The starting design is a 64-residue minibinder that sets its β-sheet against the strands and a nearby loop of its target, a ribosomal protein S18 acetylase RimI-like enzyme from Chitinivorax.

Target sequence: MPFIRPATPADATTFSEVAQAAKAHWGYPQQWLHVWRPQLTISAAQITQDCYHALQLGDQVIGLVGICFAHGQANLVDCWILPAYMGKGWGRLLIRAAAQSVQARGLTHVLIESDPYARGFYEHLGATLLGWVDRPVLGVDRKLPLLSLDLSKFEKESNQ

Starting binder: MSEPEVKEEIKKLIEEKYPDVTTINISKYGENLYRAFLTTKDGEGVIIYKEEGDEIKPAIEFSN

Here is the predicted structure of the unmutated complex.
Amino acid sequence: MPFIRPATPADATTFSEVAQAAKAHWGYPQQWLHVWRPQLTISAAQITQDCYHALQLGDQVIGLVGICFAHGQANLVDCWILPAYMGKGWGRLLIRAAAQSVQARGLTHVLIESDPYARGFYEHLGATLLGWVDRPVLGVDRKLPLLSLDLSKFEKESNQ
Amino acid sequence: MSEPEVKEEIKKLIEEKYPDVTTINISKYGENLYRAFLTTKDGEGVIIYKEEGDEIKPAIEFSN
Repeated sequence: MPFIRPATPADATTFSEVAQAAKAHWGYPQQWLHVWRPQLTISAAQITQDCYHALQLGDQVIGLVGICFAHGQANLVDCWILPAYMGKGWGRLLIRAAAQSVQARGLTHVLIESDPYARGFYEHLGATLLGWVDRPVLGVDRKLPLLSLDLSKFEKESNQ
Repeated sequence: MSEPEVKEEIKKLIEEKYPDVTTINISKYGENLYRAFLTTKDGEGVIIYKEEGDEIKPAIEFSN
């Protein structure tokens, strides 16, 4: 049975491997995955500076979540689960841990720049479309949905 | 509206709502989305504005 724990800087290599595996799961071209490798590399410094949690099964880290509070906002910058463990409802556990951290800072919303393949997951949790951000890759136009998760609504749906 | 016109409208909306505002910094955040950083005597805040047609409306406000 998996559990959520705060991240430590020692998780950085494993977090990066999880993020890269999860992103690749959706079948993107290898050239795109190569260009995205810096965004899919989570450093010890990021883990120290930002708010990260691990999803752990036994001795294995199988997922992670990261919130960045830069720019006075709560931004979900990472939410990854290894492909073998997707679709088991454990993504909600990660989002709940992130939400608690945001609420502890007195904030009520989380901004989510979602991969198109993940949009349905966040919307199922109650996130709503705020707009679109331009994220071209190798000269190809690509727009990502920017979602907002209202934590008061998420908390209602997550509790009895 | 042009980006400078949108920023000027957002500035007016902030000044109307927060008459004691001392700083306002506005940047384009995405398609039809703008982010405003502001300081009042009560602290700092961030507001996300959404452009819909001819209207500019606040969508989310972050404050500490």

On one side, the binder's Tyr29, Glu31 and Leu33 meet the target around Gly131, Trp132, Lys143 and Leu146. On the other, the binder's Phe37 and Val46 rest against target His71, while its Ile60 and Phe62 cover the area around target His109. All structures and outcomes here are computed rather than measured, with each effect drawn from a comparison of predicted complexes.

## Mutant 1: K50Y/I60W/F62G

Binder Lys50, in the third strand, hydrogen-bonds to the backbone of target Leu130. In the fourth strand, Ile60 contacts target His109 and Leu130, and Phe62 spans target Gly72, Gln73, His109 and Leu111. Introduced into this binder, K50Y/I60W/F62G is a predicted setback for binding.

The mutant cannot be placed reliably on the target. Losing the phenylalanine ring is a plausible cause, but any of the substitutions could contribute. The starting design remains the running best.

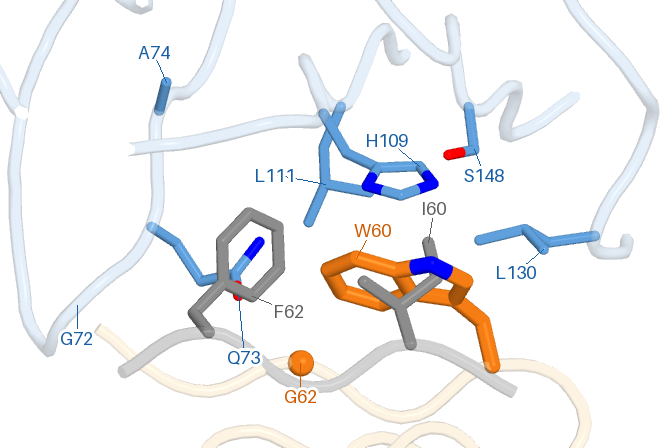
I60W and F62G near target Gln73, His109, Leu111 and Leu130, with old side chains in gray, new ones in orange and target residues in blue. Each close-up shows one of several predicted models, with close polar atoms joined by dashes; a bond that most other predictions lack is treated as absent in the text.

## Mutant 2: Y29N

Tyr29, in the binder's first strand, leans against target Leu146. Taken alone, the Y29N variant is expected to bind less tightly than the running best.

No trustworthy binding arrangement emerges. Asparagine may be too short and polar for this greasy patch, and the substitution is dropped.

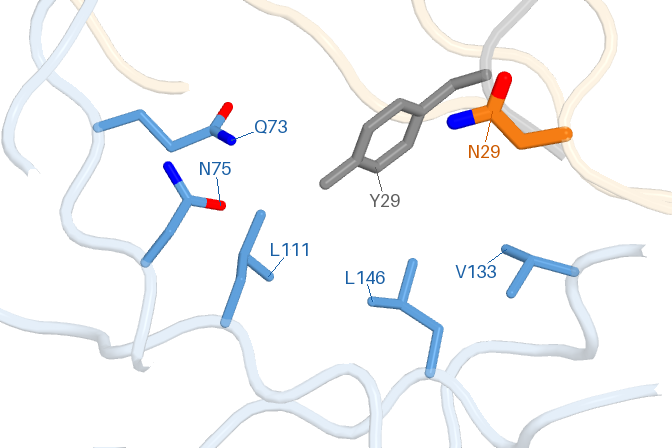
Y29N, with target Leu111, Val133 and Leu146 among its surroundings.

## Mutant 3: F62L/S63M/N64L

At the binder's C-terminus, Phe62 covers target Gly72, Gln73, His109 and Leu111, Ser63 has no lasting contact, and Asn64 grazes target Arg105 and Leu107. With the change to F62L/S63M/N64L, the predicted outcome for binding is an improvement, and all three substitutions are carried forward.

Leu62 keeps target His109 and Leu111, Leu64 picks up Gly72, and Met63 stays out of the interface. Elsewhere, binder Tyr29 gains target Val133 and binder Glu44 gains target His71. The backbone of binder Glu31 trades target Trp132 for Asp134 as its hydrogen-bond partner, and binder Lys50 loses its bond to target Leu130. The sheet seems to settle differently, though no single substitution can take the credit.

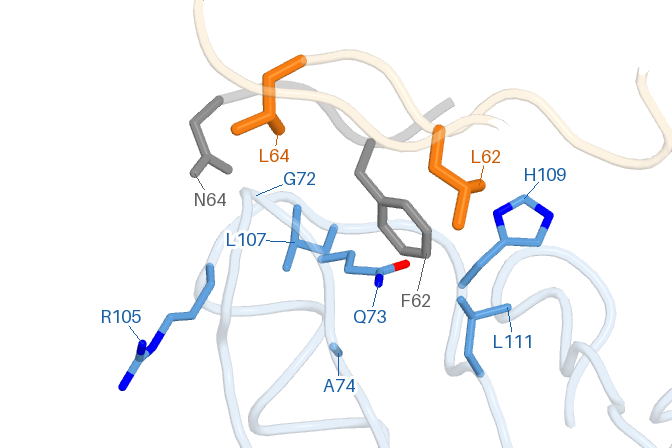
F62L and N64L beside target Gly72, Leu107, His109 and Leu111.

## Mutant 4: I48T

Ile48, in the binder's third strand, only brushes target Leu146. Introducing I48T is a large setback for predicted binding, so isoleucine stays.

The complex becomes too uncertain to read contacts from. Threonine keeps the β-branched shape that suits a strand but is smaller and carries a hydroxyl, which suggests that nonpolar bulk matters more here than the light contact implies.

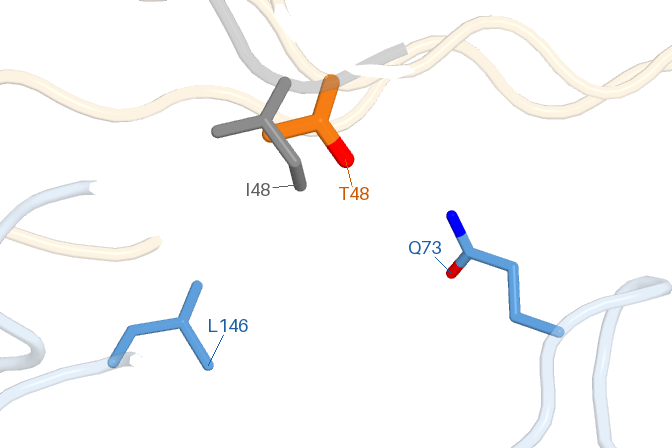
I48T with target Gln73 and Leu146.

## Mutant 5: L62V

Binder Leu62 sits against target His109 and Leu111. On its own, L62V is predicted to make the binder hold far less tightly than the running best, and it is set aside.

This mutant finds no dependable position on the target. Valine is still hydrophobic, but it probably lacks the reach that leucine and phenylalanine share.

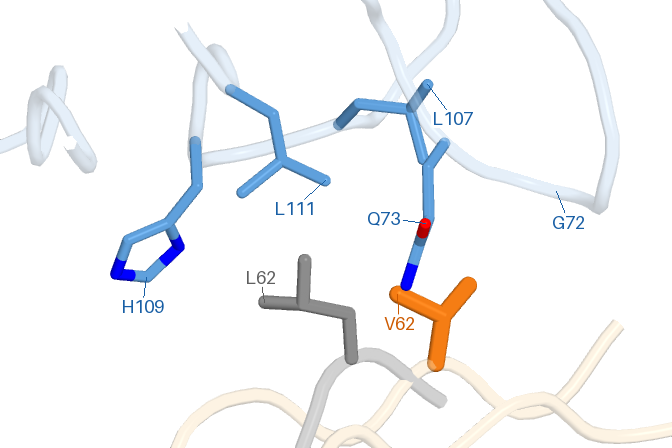
L62V facing target His109 and Leu111.

## Mutant 6: L38V

Leu38 lies in the binder's second strand and makes no consistent contact with the target. It is changed to valine, and the computed outcome for binding is a large improvement. L38V joins the running best.

Val38 does not engage the target either, and binder Leu64 loses its contact with target Gly72, so the contacts do not explain the gain. One possibility is that valine, which favors β-strands, steadies the sheet that carries the interface.

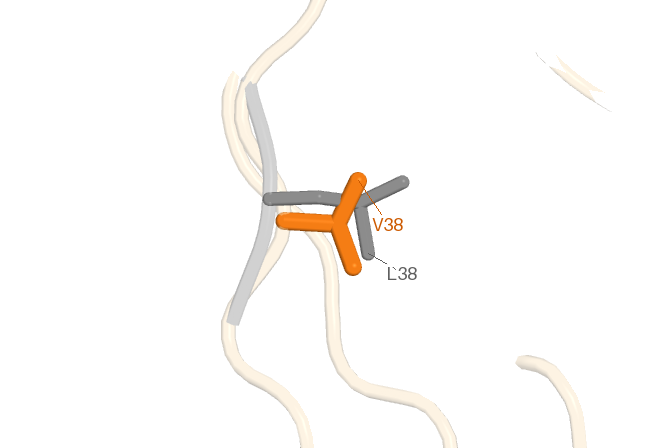
L38V in the binder, with no target residue near enough to draw.

## Mutant 7: K41E

Lys41 sits in a binder loop with no regular partner on the target. Introduced here, K41E is a neutral change for predicted binding.

Glu41 is equally uninvolved, which probably explains why reversing the charge matters so little. The running best keeps lysine.

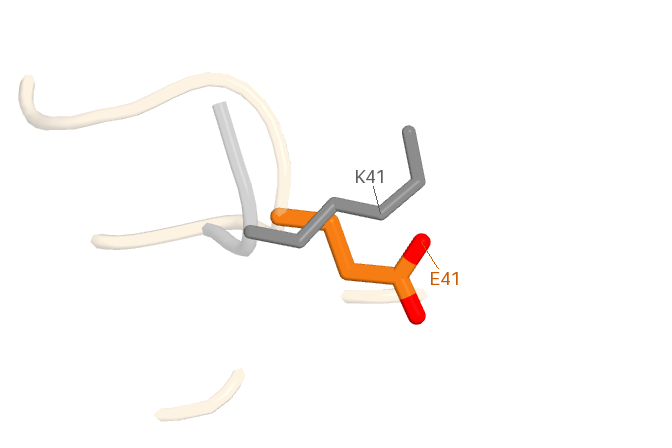
K41E, with no target residue within drawing range.

## Mutant 8: Y29W/I48V/A59V

Binder Tyr29 now contacts target Val133 and Leu146 and shares a backbone hydrogen bond with Asp134. Binder Ile48 rests on target Leu146, and binder Ala59 skims target Leu130. The Y29W/I48V/A59V variant is expected to bind less tightly than the running best and is not kept.

Trp29 preserves the tyrosine's contacts and Val59 still skims the target, but Val48 only just reaches Leu146. That loosening is a reasonable suspect, although this mutant cannot separate the three effects.

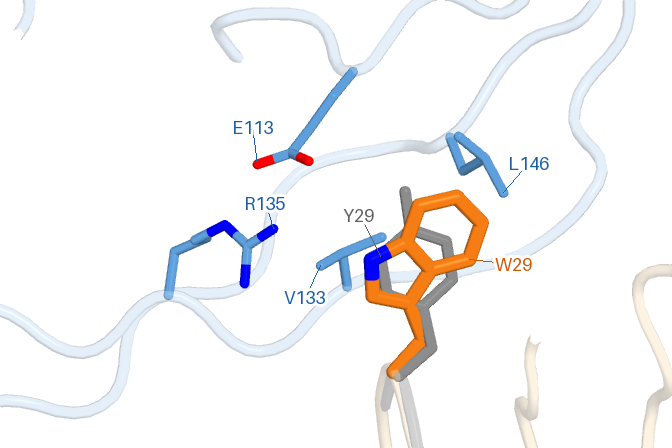
Y29W among target Glu113, Val133, Arg135 and Leu146.

## Mutant 9: I48V

This time binder Ile48, resting on target Leu146, is the only residue changed. The modelled outcome of I48V is a steep decline in binding, and Ile48 is retained.

The binder no longer has a well-defined placement. Valine is nonpolar and only one carbon smaller, so its failure alongside threonine suggests that the position needs isoleucine's full length. The penalty was milder in company with Y29W/A59V, for reasons the contacts do not reveal.

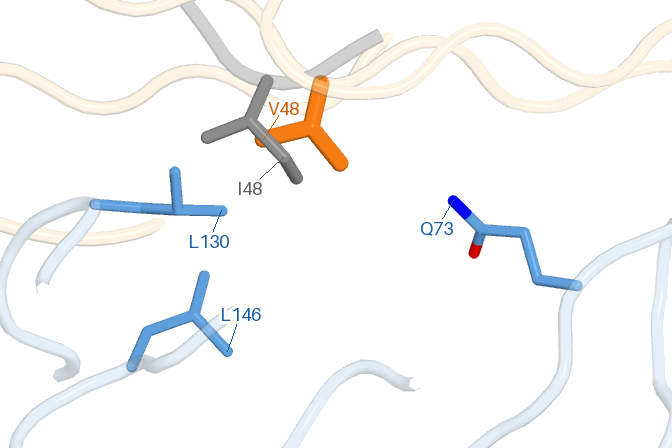
I48V near target Gln73, Leu130 and Leu146.

## Mutant 10: E44S

Glu44, in the binder's third strand, lies against target His71. Introduced into this binder, E44S is a major predicted setback for binding and is discarded.

Ser44 still contacts the histidine, so no lost partner accounts for the drop. Glutamate's longer side chain may cover the ring better, or its negative charge may suit that part of the target.

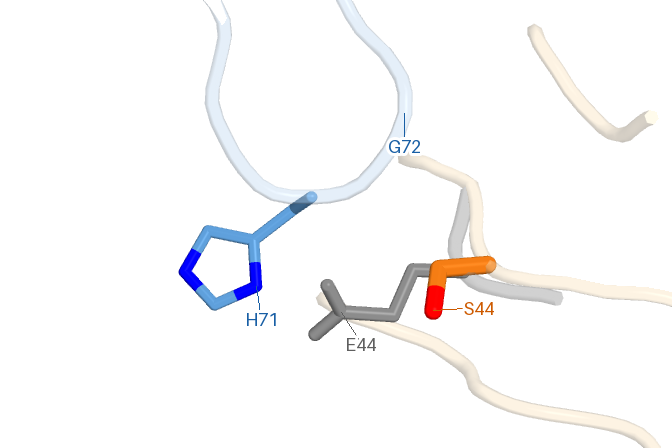
E44S next to target His71 and Gly72.

## Mutant 11: Y29L

Binder Tyr29 touches target Val133 and Leu146 while its backbone pairs with that of Asp134. Taken alone, the Y29L variant is predicted to bind much more tightly than the running best, and it takes over that role.

Leu29 keeps target Val133 and the backbone bond but gives up Leu146. Binder Glu31 also loses its hydrogen bond to target Asp134 and its salt bridge with Lys143, so those polar links appear dispensable. Leucine may fit beside the target strand more easily than an aromatic ring, while offering the nonpolar surface that asparagine lacks.

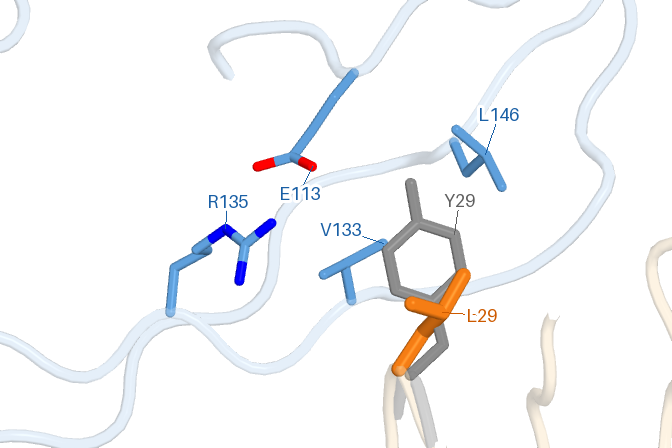
Y29L surrounded by target Glu113, Val133, Arg135 and Leu146.

## Mutant 12: K50R

Binder Lys50 now makes only glancing contact with target Leu130. It is replaced with arginine, and the predicted outcome for binding is essentially no change, so Lys50 stays.

Arg50 hydrogen-bonds to the backbone of target Leu130, and binder Glu31 regains its backbone bond to target Asp134. Such bonds may earn little because the same groups can bond to water in the separated proteins.

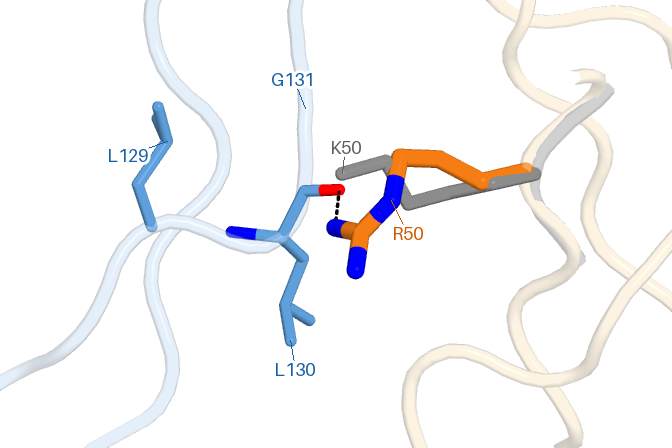
K50R alongside target Leu129, Leu130 and Gly131.

## Mutant 13: V46K

Val46, in the binder's third strand, nestles against target Gln73. Introducing V46K is a severe setback for computed binding, and valine is kept.

Lys46 still contacts target Gln73 and adds hydrogen bonds to it, to Asn75 and to the His71 backbone. Binder Ile60 gains target Leu111, but binder Ile48 loses target Leu146, and binder Leu62 loses target His109 and Leu111. Accommodating the long, charged side chain seems to pull the sheet away from more valuable nonpolar packing.

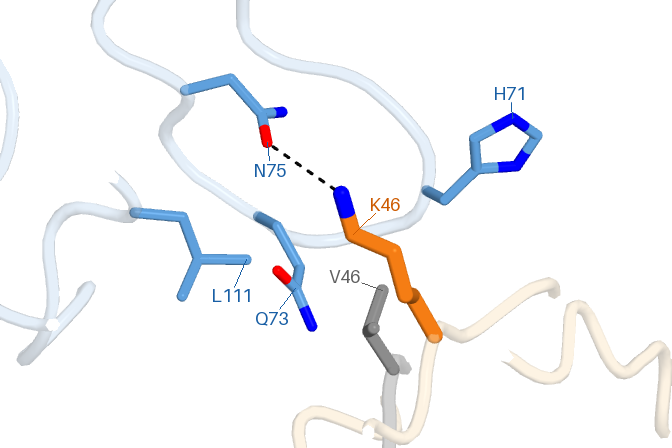
V46K with target His71, Gln73, Asn75 and Leu111.

## Mutant 14: R35K/K41E/E51I

The binder's Arg35 and Glu51 lie in strands and Lys41 in a loop, and none holds a stable contact with the target. The R35K/K41E/E51I variant is expected to bind less tightly than the running best and is left behind.

The new residues also stay clear of the target, while binder Glu44 gains packing and a hydrogen bond with the backbone of target Gly72. These contacts leave the decline unexplained. K41E was neutral in an earlier background, which hints at an effect of the strand substitutions on the binder's own fold.

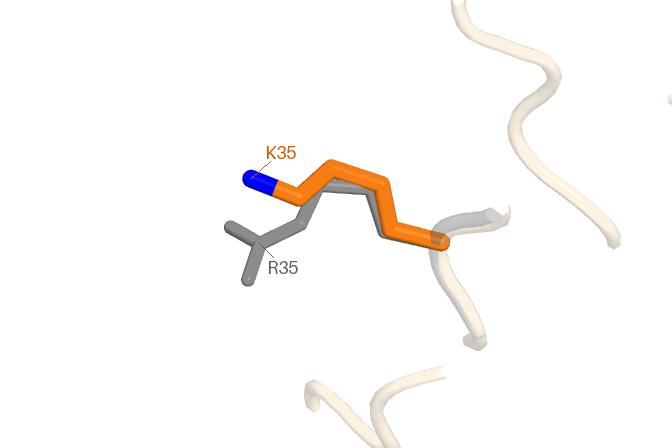
R35K, with no target residue close enough to appear.

## Mutant 15: K7I

Lys7 belongs to the binder's helix and has no persistent contact with the target. It becomes isoleucine, and the computed outcome for binding is about the same.

Ile7 remains outside the interface too, as might be expected when the sheet does the binding. The substitution is not carried forward.

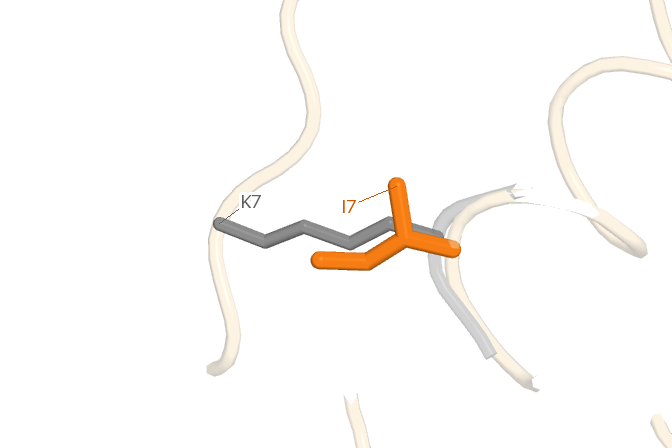
K7I, too far from the target for any of its residues to be drawn.

## Mutant 16: L29P

Binder Leu29 contacts target Val133 and pairs its backbone with that of Asp134. Introduced into this binder, L29P is a predicted setback for binding, so leucine remains.

Pro29 keeps both interactions, but binder Leu33 loses touch with target Leu146. Proline's ring restricts the backbone and may distort the first strand enough to shift its neighbor.

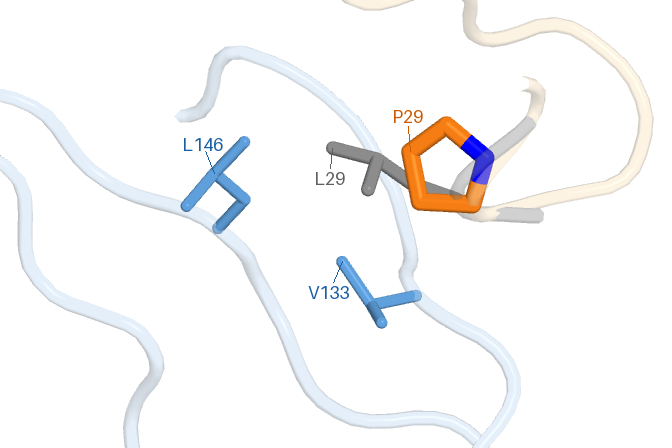
L29P beside target Val133 and Leu146.

## What this target wants

The best design overall is mutant 11, which carries Y29L/L38V/F62L/S63M/N64L relative to the start. It is predicted to bind far better than the starting design, and its interface is modelled with confidence.

Final binder: MSEPEVKEEIKKLIEEKYPDVTTINISKLGENLYRAFVTTKDGEGVIIYKEEGDEIKPAIELML

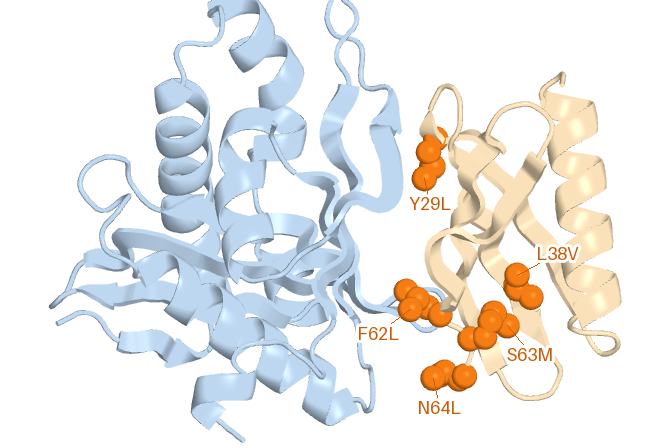
The whole final complex, with the target in pale blue, the binder in pale orange and side chains that differ from the start as orange spheres.

The predictions favor a sheet that presents mostly medium-sized hydrophobic side chains to the target's strands. Binder position 29 does best as leucine, against target Val133 and with its backbone bonded to Asp134. Position 48 favors isoleucine over target Leu130 and Leu146, and position 62 needs at least leucine's reach toward target His109 and Leu111. Binder Leu33 extends this surface over target Gly131, Trp132 and Leu146, and binder Ile60 bridges target His109 and Leu130.

Around target His71 and Gln73, the favored binder offers Phe37, glutamate rather than serine at 44, and a compact valine at 46. Valine is also preferred over leucine at binder position 38, even without a direct contact.

The predictions argue against shortening binder residues 44, 48 or 62, placing asparagine or proline at 29, or putting lysine at 46. Extra hydrogen bonds bring no predicted gain in these mutants, and they appear to be a poor trade whenever they cost hydrophobic packing.